Designing a minibinder against a bacterial PIN domain-containing protein

The target is a bacterial PIN domain-containing protein.

Target sequence: MIKVYFDNCVYNRPFDDQGNERVLIEARAFYIILKWIEDGKITSINSDALEYENGMTPDPDRRIRIKTYLAMTKAHAKFSESLAERAKEIVGLGMRGMDAVHIAMAEHENAEYFVTCDDGIIKRAKEFSEMLRVKVCSILKFLEEVMQYGEDN

Starting minibinder: MSAIGFRDFEGMPFSAETLKEIREEVEELAEDEEVKKKFEDEENSEFFSLAKFLLKFVRYAEKNGIVDEEVQEFLILLLRILRRRLREAQ

The two are predicted to dock like this:
């Protein structure tokens, strides 16, 4: 079963400006993913970093709805000294601080995929892919990977 | 300037036949020489990337007998986006 960690931006996609075509596509793709999680086809991962960022969300309706998505998770990465050390290593590769924390959280829980809407994260992760313990990809690429997984297994 | 001639899937029950029709339209669009000519640059790359993704997804739905409303809405959305981009390129 695929274990996946979604970046905060992915959880926010349903509430971002749906007049933007990319946002609309990604939000609808995320609803497909939520159904796959509900059906038990894939497992998602929560973390202290995701709870922290959602807690800082000013819109209470968005904050509560994302909390329901986080409640669908089956694991939770906690802050620790070893996680902070790993995050520092990832910053050293060229990742921004909070992005590195999220990636370290995903690695800590042995996620196969780290999914993000941020092209900068994807580009940087591609440059350092051998030094990361998760596959970093877009929402649509993740859908492709899940579809391919069913064929190979 | 025109998207006339494309089948309207809105409001139709989603079925194996509907999936087949979507697949056939995307296959036709992806192989059409006039379409390829119009999308030769970076925009062409994005158009065909989306078309290839839609094709993979509709084939996946066909193979697994998927008729879920969420899947239906997603496939129709992607197809409408492709049709709109083709219309605007004319």
């Amino acid at each position: 079963m695929i274990k996946v960690y979604f970046d905060n931006c992915v959880y926010n996609r349903p509430f971002d400006d749906q007049g933007n075509e990319r946002v609309l596509i990604e939000a609808r793709a995320f609803y497909i993913i939520l159904k796959w999680i509900e059906d038990g086809k894939i497992t998602s991962i929560n973390s202290d970093a995701l709870e922290y960022e959602n807690g800082m969300t000013p819109d209470p309706d968005r904050r509560i709805r994302i909390k329901t998505y986080l409640a669908m998770t089956k694991a939770h990465a906690k802050f620790s000294e070893s996680l902070a050390e790993r995050a520092k290593e990832i910053v050293g590769l060229g990742m921004r601080g909070m992005d590195a924390v999220h990636i370290a959280m995903a690695e800590h829980e042995n996620a196969e995929y780290f999914v993000t809407c941020d092209d900068g994260i994807i580009k940087r992760a591609k440059e350092f892919s051998e030094m990361l313990r998760v596959k970093v990809c877009s929402i649509l690429k993740f859908l492709e990977e899940v579809m391919q997984y069913g064929e190979d297994n | 300037m025109s998207a006339i001639g494309f089948r309207d899937f809105e409001g139709m029950p989603f079925s194996a036949e509907t999936l087949k029709e979507i697949r056939e339209e995307v296959e036709e669009l992806a192989e059409d020489e006039e379409v390829k000519k119009k999308f030769e640059d970076e925009e062409n790359s994005e158009f065909f990337s989306l078309a290839k993704f839609l094709l993979k997804f509709v084939r996946y739905a066909e193979k697994n007998g998927i008729v879920d409303e969420e899947v239906q809405e997603f496939l129709i959305l992607l197809l409408r986006i492709l049709r709109r981009r083709l219309r605007e390129a004319q």

All structures here are computed rather than measured, as is every verdict on whether a mutation strengthens, weakens or preserves binding.

The first candidate is K56->E + L77->D, and its predicted binding deteriorates sharply. K56, on binder helix 3, forms a salt bridge with target E144. Glutamate puts like charges together there, although it also reaches target M147 and hydrogen-bonds to Q148. On helix 4, D77 trades leucine's nonpolar contacts with target L24 and R28 for a salt bridge to R28. Repulsion and lost packing plausibly outweigh the new polar bonds. The starting design remains the incumbent, the best so far and the one to be mutated next.

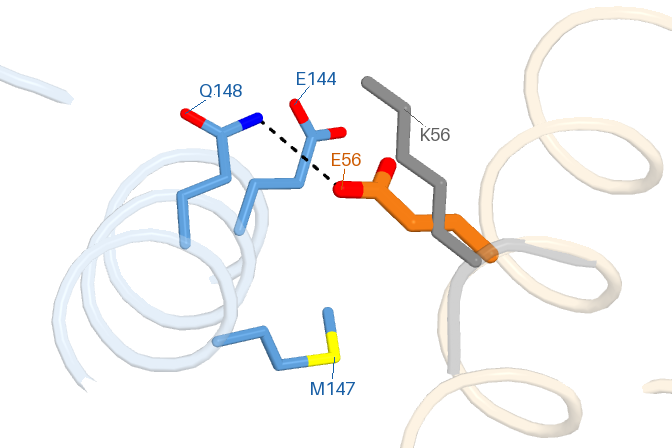
K56->E beside target E144, M147 and Q148, with the old side chain gray, the new one orange and target residues blue. Only one of the repeated predictions is pictured each time, with dashes for its possible hydrogen bonds; only those that persist from model to model count as bonds in the text.

Next comes L50->K + Y60->N. Predicted outcome: a large loss of affinity. Both sites lie on helix 3. L50 has no consistent partner, whereas lysine pairs with target E21 and meets I25. Y60 rests against target M147, but the small, polar asparagine only grazes M147 and E151. Losing the ring may cost more than the salt bridge returns. The candidate is dropped.

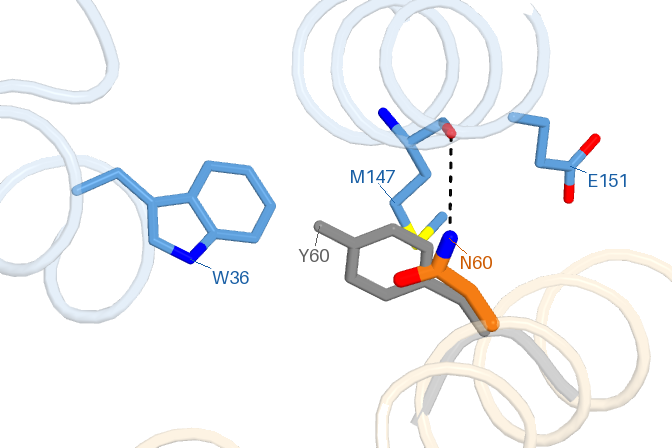
Y60->N with target W36, M147 and E151.

For F53->V + E70->D, the model expects binding to fall steeply. The helix 3 ring of F53 spans target L140, L143 and E144, while valine reaches only L143. The bridge from binder K56 to E144 also disappears. On helix 4, D70 pairs with target K35, which E70 merely brushes. A salt bridge seems a poor exchange for broad nonpolar coverage, and the incumbent stays.

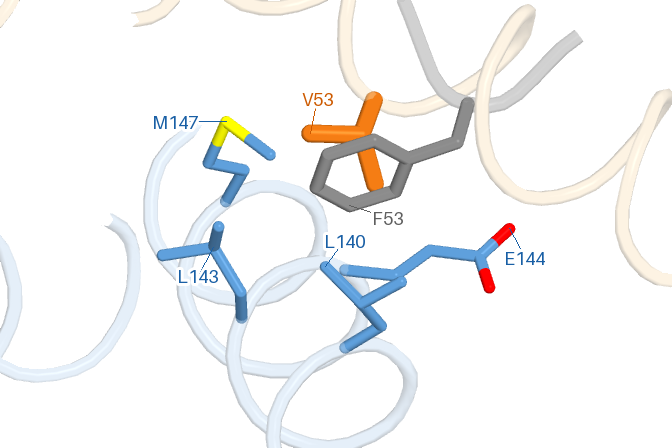
F53->V with target L140, L143, E144 and M147.

For the A30->L + L77->A variant, predicted binding improves. Position 30, on helix 1, has no lasting target contact in either form. A77 keeps the contact with target L24 and gives up R28. Elsewhere, binder Y60 gains target W36, E70 gains Y31, and F74 gains L140. A small, uncharged residue at 77 may let the helices settle closer, though L30 could contribute by stabilizing the fold. This candidate becomes the incumbent, and both mutations carry forward.

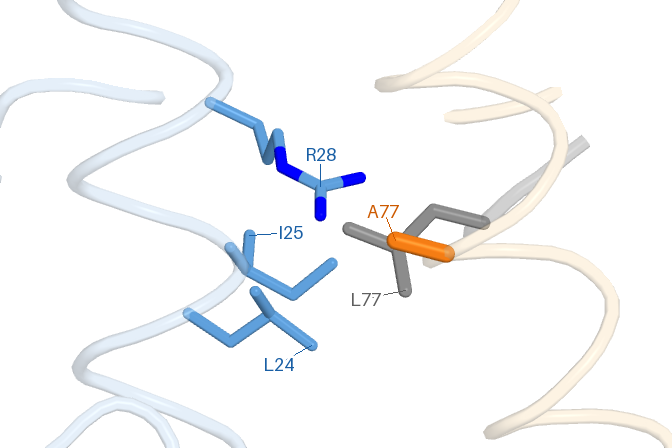
L77->A with target L24, I25 and R28.

Now take F57->Y + R84->P. Predicted outcome: a severe loss of affinity. In the incumbent, F57 on helix 3 lies against target I32 and M147, and R84 on helix 4 pairs with target E21. The candidate yields no reliable bound arrangement, so its contacts cannot be read. Proline removes a charge and tends to break helices, while tyrosine brings a hydroxyl to a nonpolar site. Either could be responsible, and neither is kept.

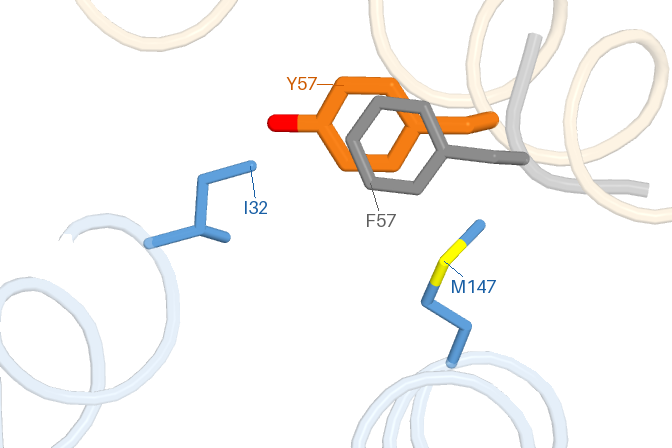
F57->Y with target I32 and M147.

For Y60->F + F74->W, the model expects binding to drop a long way. F60 retains tyrosine's contacts with target W36 and M147. On helix 4, W74 retains phenylalanine's contacts with target R28, A29, I32, L140 and L143, and adds a hydrogen bond to the I25 backbone. The contacts do not explain the loss, although the larger ring may strain an enclosed site. The incumbent stands.

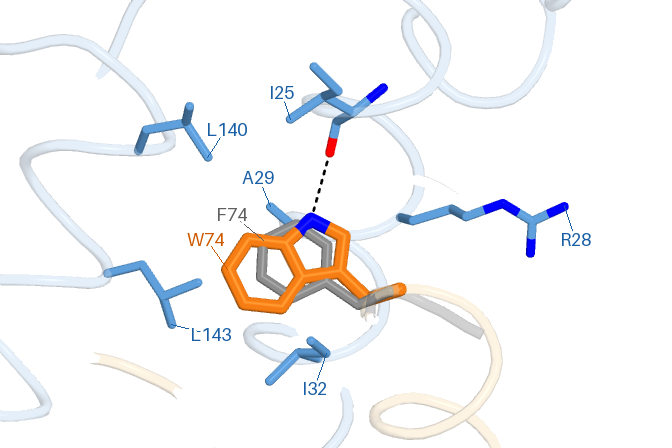
F74->W among target I25, R28, A29, I32, L140 and L143.

For the E70->A + R84->K variant, predicted binding persists about unchanged. A70 still meets target Y31 and also touches I32, while K84 preserves the salt bridge to target E21. The acid at 70 thus looks dispensable, and either positive side chain seems to serve at 84. A tie does not displace the incumbent.

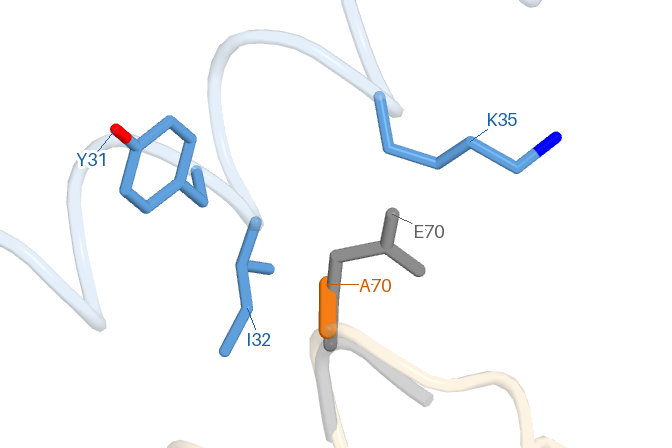
E70->A with target Y31, I32 and K35.

The next candidate is Y60->F + L78->K. Predicted outcome: much lower affinity. No dependable complex emerges to compare with the incumbent, where Y60 meets target W36 and M147, and L78 on helix 4 meets target I25. A charge facing that isoleucine is chemically unattractive, but F60 occurs in this and an earlier losing pair, so the blame is unsettled. The candidate is discarded.

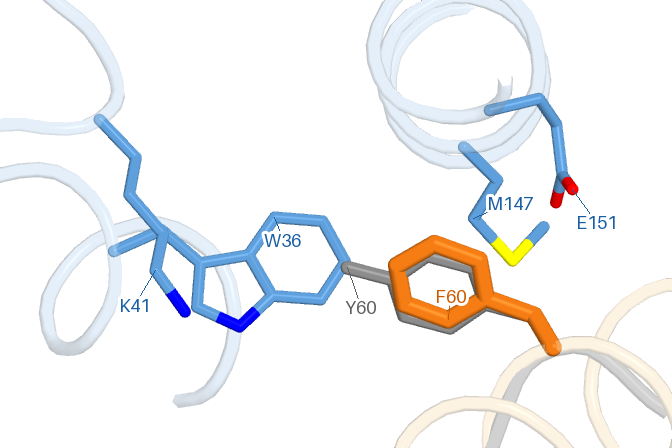
Y60->F with target W36, K41, M147 and E151.

For E73->D + F74->L, the model expects binding to hold. E73, on helix 4, engages target R28 through packing, a salt bridge and a hydrogen bond involving the backbone. The shorter aspartate keeps only the packing. L74 gives up target L140 and L143 but retains R28, A29 and I32 and adds I25, while binder F57 picks up L143. This redistribution may explain why a smaller hydrophobic residue suffices. The incumbent is retained.

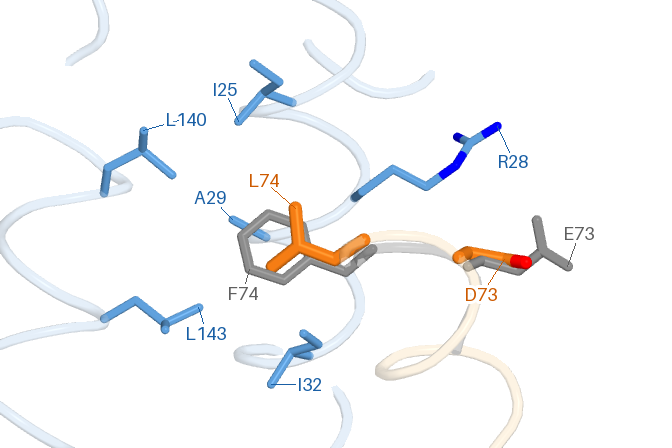
F74->L and E73->D with target I25, R28, A29, I32, L140 and L143.

For the F57->Y + V71->I variant, predicted binding deteriorates greatly. Y57 keeps target I32 and M147 and adds L143. Position 71, on helix 4, only skims target I32 as either valine or isoleucine. The contacts offer no clear cause. Burying a hydroxyl among nonpolar groups could be costly, as could crowding from the larger I71. Neither mutation carries forward.

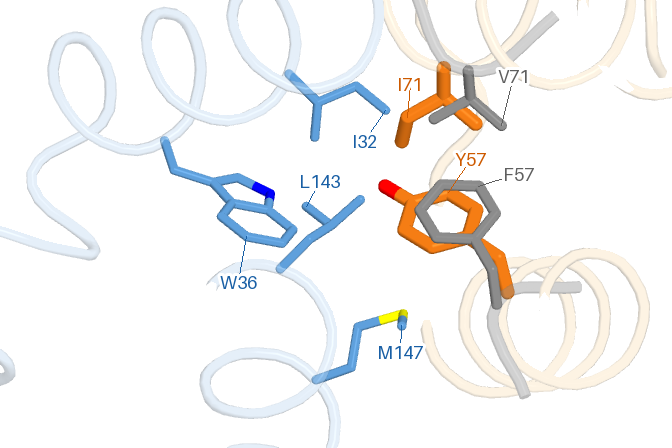
F57->Y and V71->I with target I32, W36, L143 and M147.

Consider F53->M + E73->R. Predicted outcome: loss of affinity. Like valine before it, M53 touches target L143 but loses L140 and E144. R73 still lies against target R28, but replaces the salt bridge and hydrogen bond with two neighboring positive charges. Reduced coverage and repulsion are both reasonable explanations, and the incumbent stays.

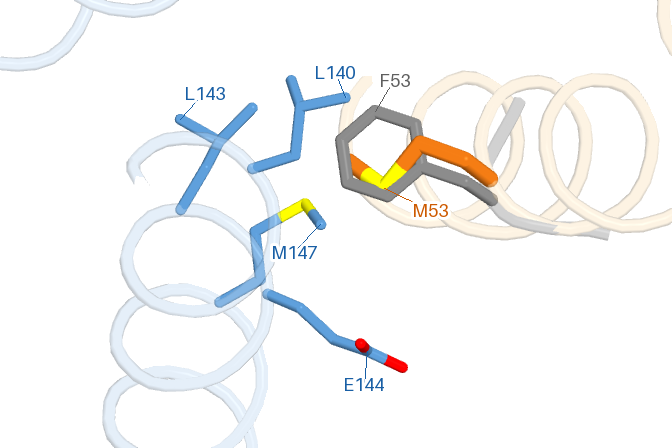
F53->M with target L140, L143, E144 and M147.

For E70->L + I81->T, the model expects binding to rise. L70 keeps the contact with target Y31 and extends to K35, where leucine can lie along the hydrocarbon part of the lysine. On helix 4, T81 meets target E21 and I25 just as isoleucine does, and its hydroxyl may suit this partly charged spot. The two effects cannot be separated. Both mutations join L30 and A77 in the new incumbent.

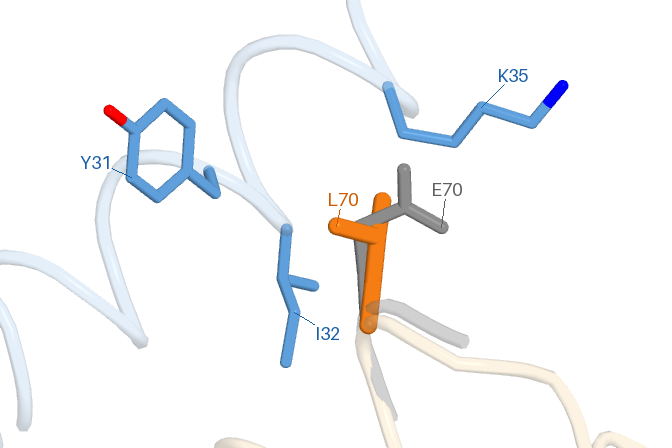
E70->L with target Y31, I32 and K35.

For the Y60->F + E73->D variant, predicted binding stays about level. F60 preserves the contacts with target W36 and M147. D73 again keeps its packing against target R28 without the polar bonds. Binder F53 adds target M147, and K56 fits more closely against E144. Neither the tyrosine hydroxyl nor the bridge to R28 appears essential here. The incumbent is unchanged.

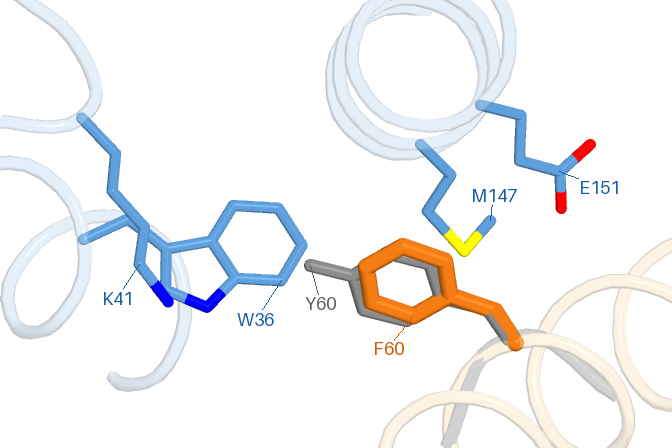
Y60->F beside target W36, K41, M147 and E151.

Next is L50->Q + K56->Q. Predicted outcome: a large loss of affinity. In this incumbent L50 contacts target I25, and glutamine lets that contact go. Q56 touches target M147 but forfeits the salt bridge with E144. Binder A77 also loses target L24, although F53 gains M147. Both variants that remove the positive charge at 56 fare badly, which suggests the bridge matters, though each has a second mutation. The candidate is set aside.

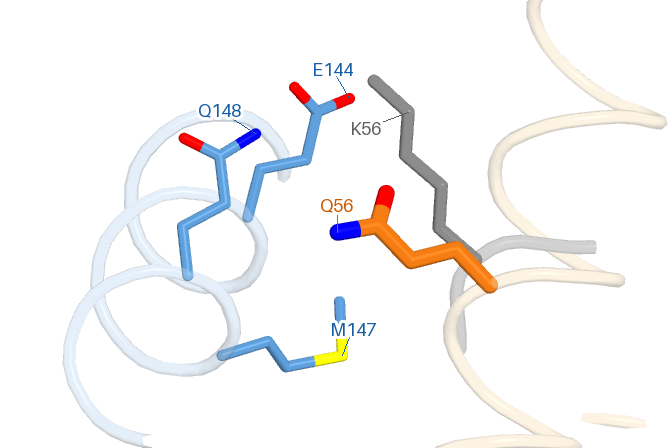
K56->Q with target E144, M147 and Q148.

For Y60->F + R80->K, the model expects binding to remain much the same. F60 again meets target W36 and M147, and position 80 on helix 4 has no persistent target partner with either side chain. This second tie involving F60 suggests that W74 and K78 drove the earlier losses, though those arose in the previous incumbent. Neither mutation is adopted.

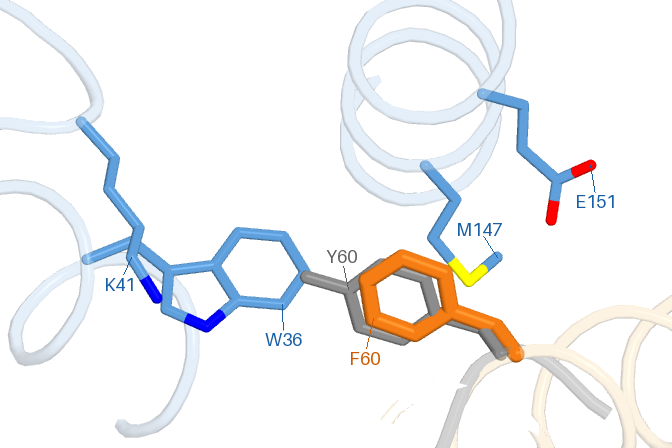
Y60->F shown against target W36, K41, M147 and E151.

For the F57->L + E73->P variant, predicted binding weakens drastically. L57 keeps target M147 but trades I32 for L143. P73 retains only the backbone hydrogen bond with target R28. Since aspartate loses the salt bridge without evident harm, likelier causes are proline distorting helix 4, the lost packing against R28, or the missing ring at 57. The incumbent stays.

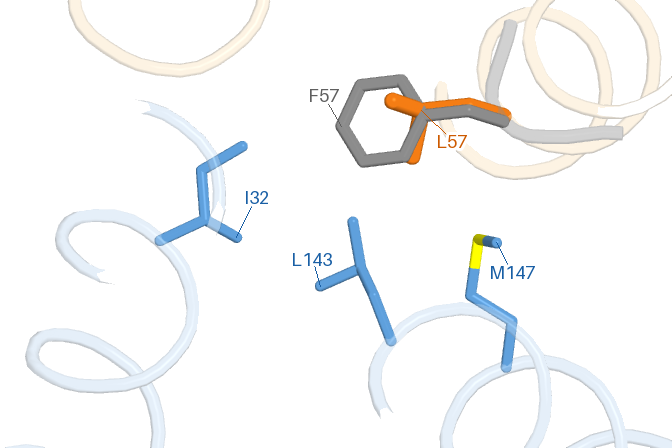
F57->L with target I32, L143 and M147.

Now take G5->N + E28->A. Predicted outcome: essentially no change in affinity. Binder position 5 lies in a loop and binder position 28 on helix 1. Neither maintains contact with the target before or after mutation, which fits the neutral result. The incumbent is kept.

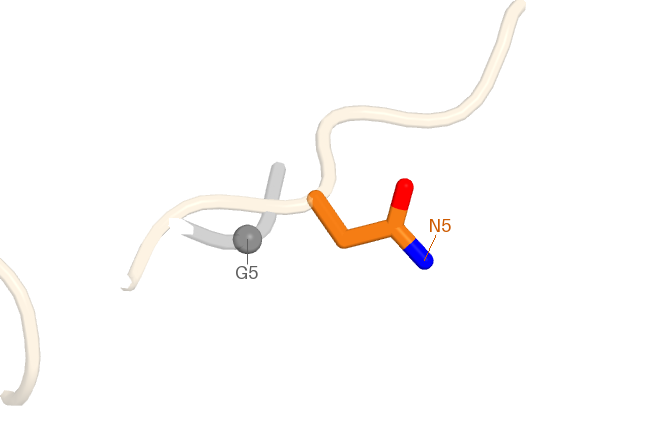
G5->N, with no target residue near enough to be drawn.

For F53->Y + F57->Y, the model expects binding to fall. Y53 touches target L140 and hydrogen-bonds to its backbone, but loses L143 and E144. Y57 trades target I32 for L143 while keeping M147. Binder L70 gains target I32, but E73 loses its packing and hydrogen bond with R28, and F74 loses I25. The added hydroxyls may shift the fit across both helices. The candidate is rejected.

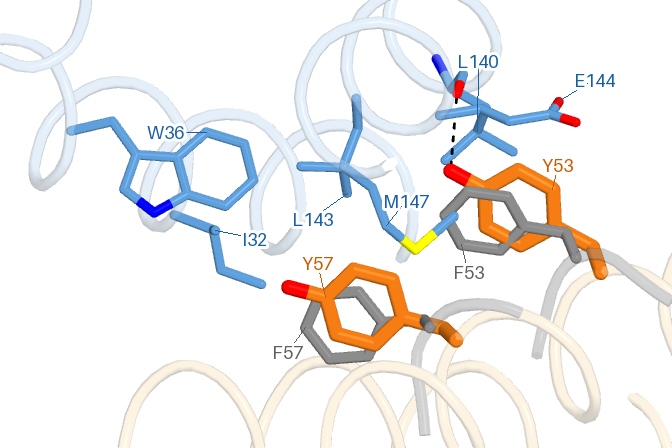
F53->Y and F57->Y with target I32, W36, L140, L143, E144 and M147.

The best design overall is therefore the incumbent carrying A30->L + E70->L + L77->A + I81->T. It is predicted to bind better than the starting design, through a confidently modelled interface.

Final sequence: MSAIGFRDFEGMPFSAETLKEIREEVEELLEDEEVKKKFEDEENSEFFSLAKFLLKFVRYAEKNGIVDELVQEFLIALLRTLRRRLREAQ

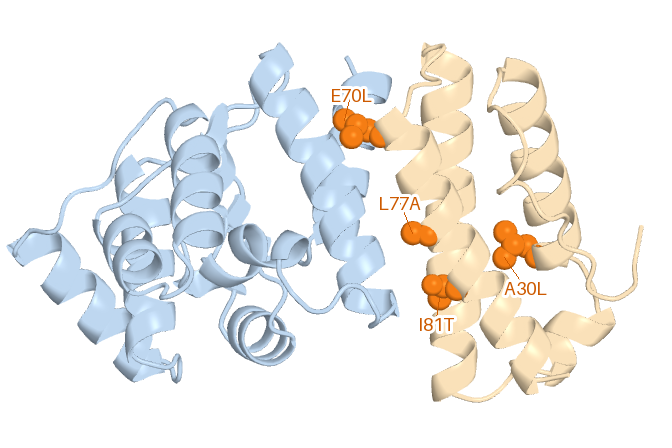
The whole final complex, with the target pale blue, the binder pale orange and side chains that differ from the start as orange spheres.

The predictions favor a hydrophobic center built from binder helices 3 and 4. Phenylalanine is preferred at 53, covering target L140 and L143, and at 57, covering I32 and M147. Every replacement tried at either position belongs to a losing pair. Position 60 accepts tyrosine or phenylalanine against target W36 and M147. Position 74 accepts phenylalanine or leucine against target I25, R28, A29 and I32, while leucines at 50 and 78 flank target I25.

Around this center, the predictions favor lysine at binder 56 for target E144, arginine or lysine at 84 for E21, and an acidic residue at 73 near R28, even without a salt bridge. The modelled gains come with leucine at 70 beside target Y31 and K35, alanine at 77 beside L24, and threonine at 81 beside E21 and I25, along with leucine at 30 away from the interface. All these arrive in pairs, so individual credit remains uncertain.

The predictions argue against like charges facing target E144 or R28, proline in helix 4, tryptophan at binder 74, hydroxyls at 53 or 57, and charged or amide side chains in place of the nonpolar contacts at 50, 60, 77 and 78. In these candidates, a new salt bridge or hydrogen bond never makes up for lost hydrophobic packing.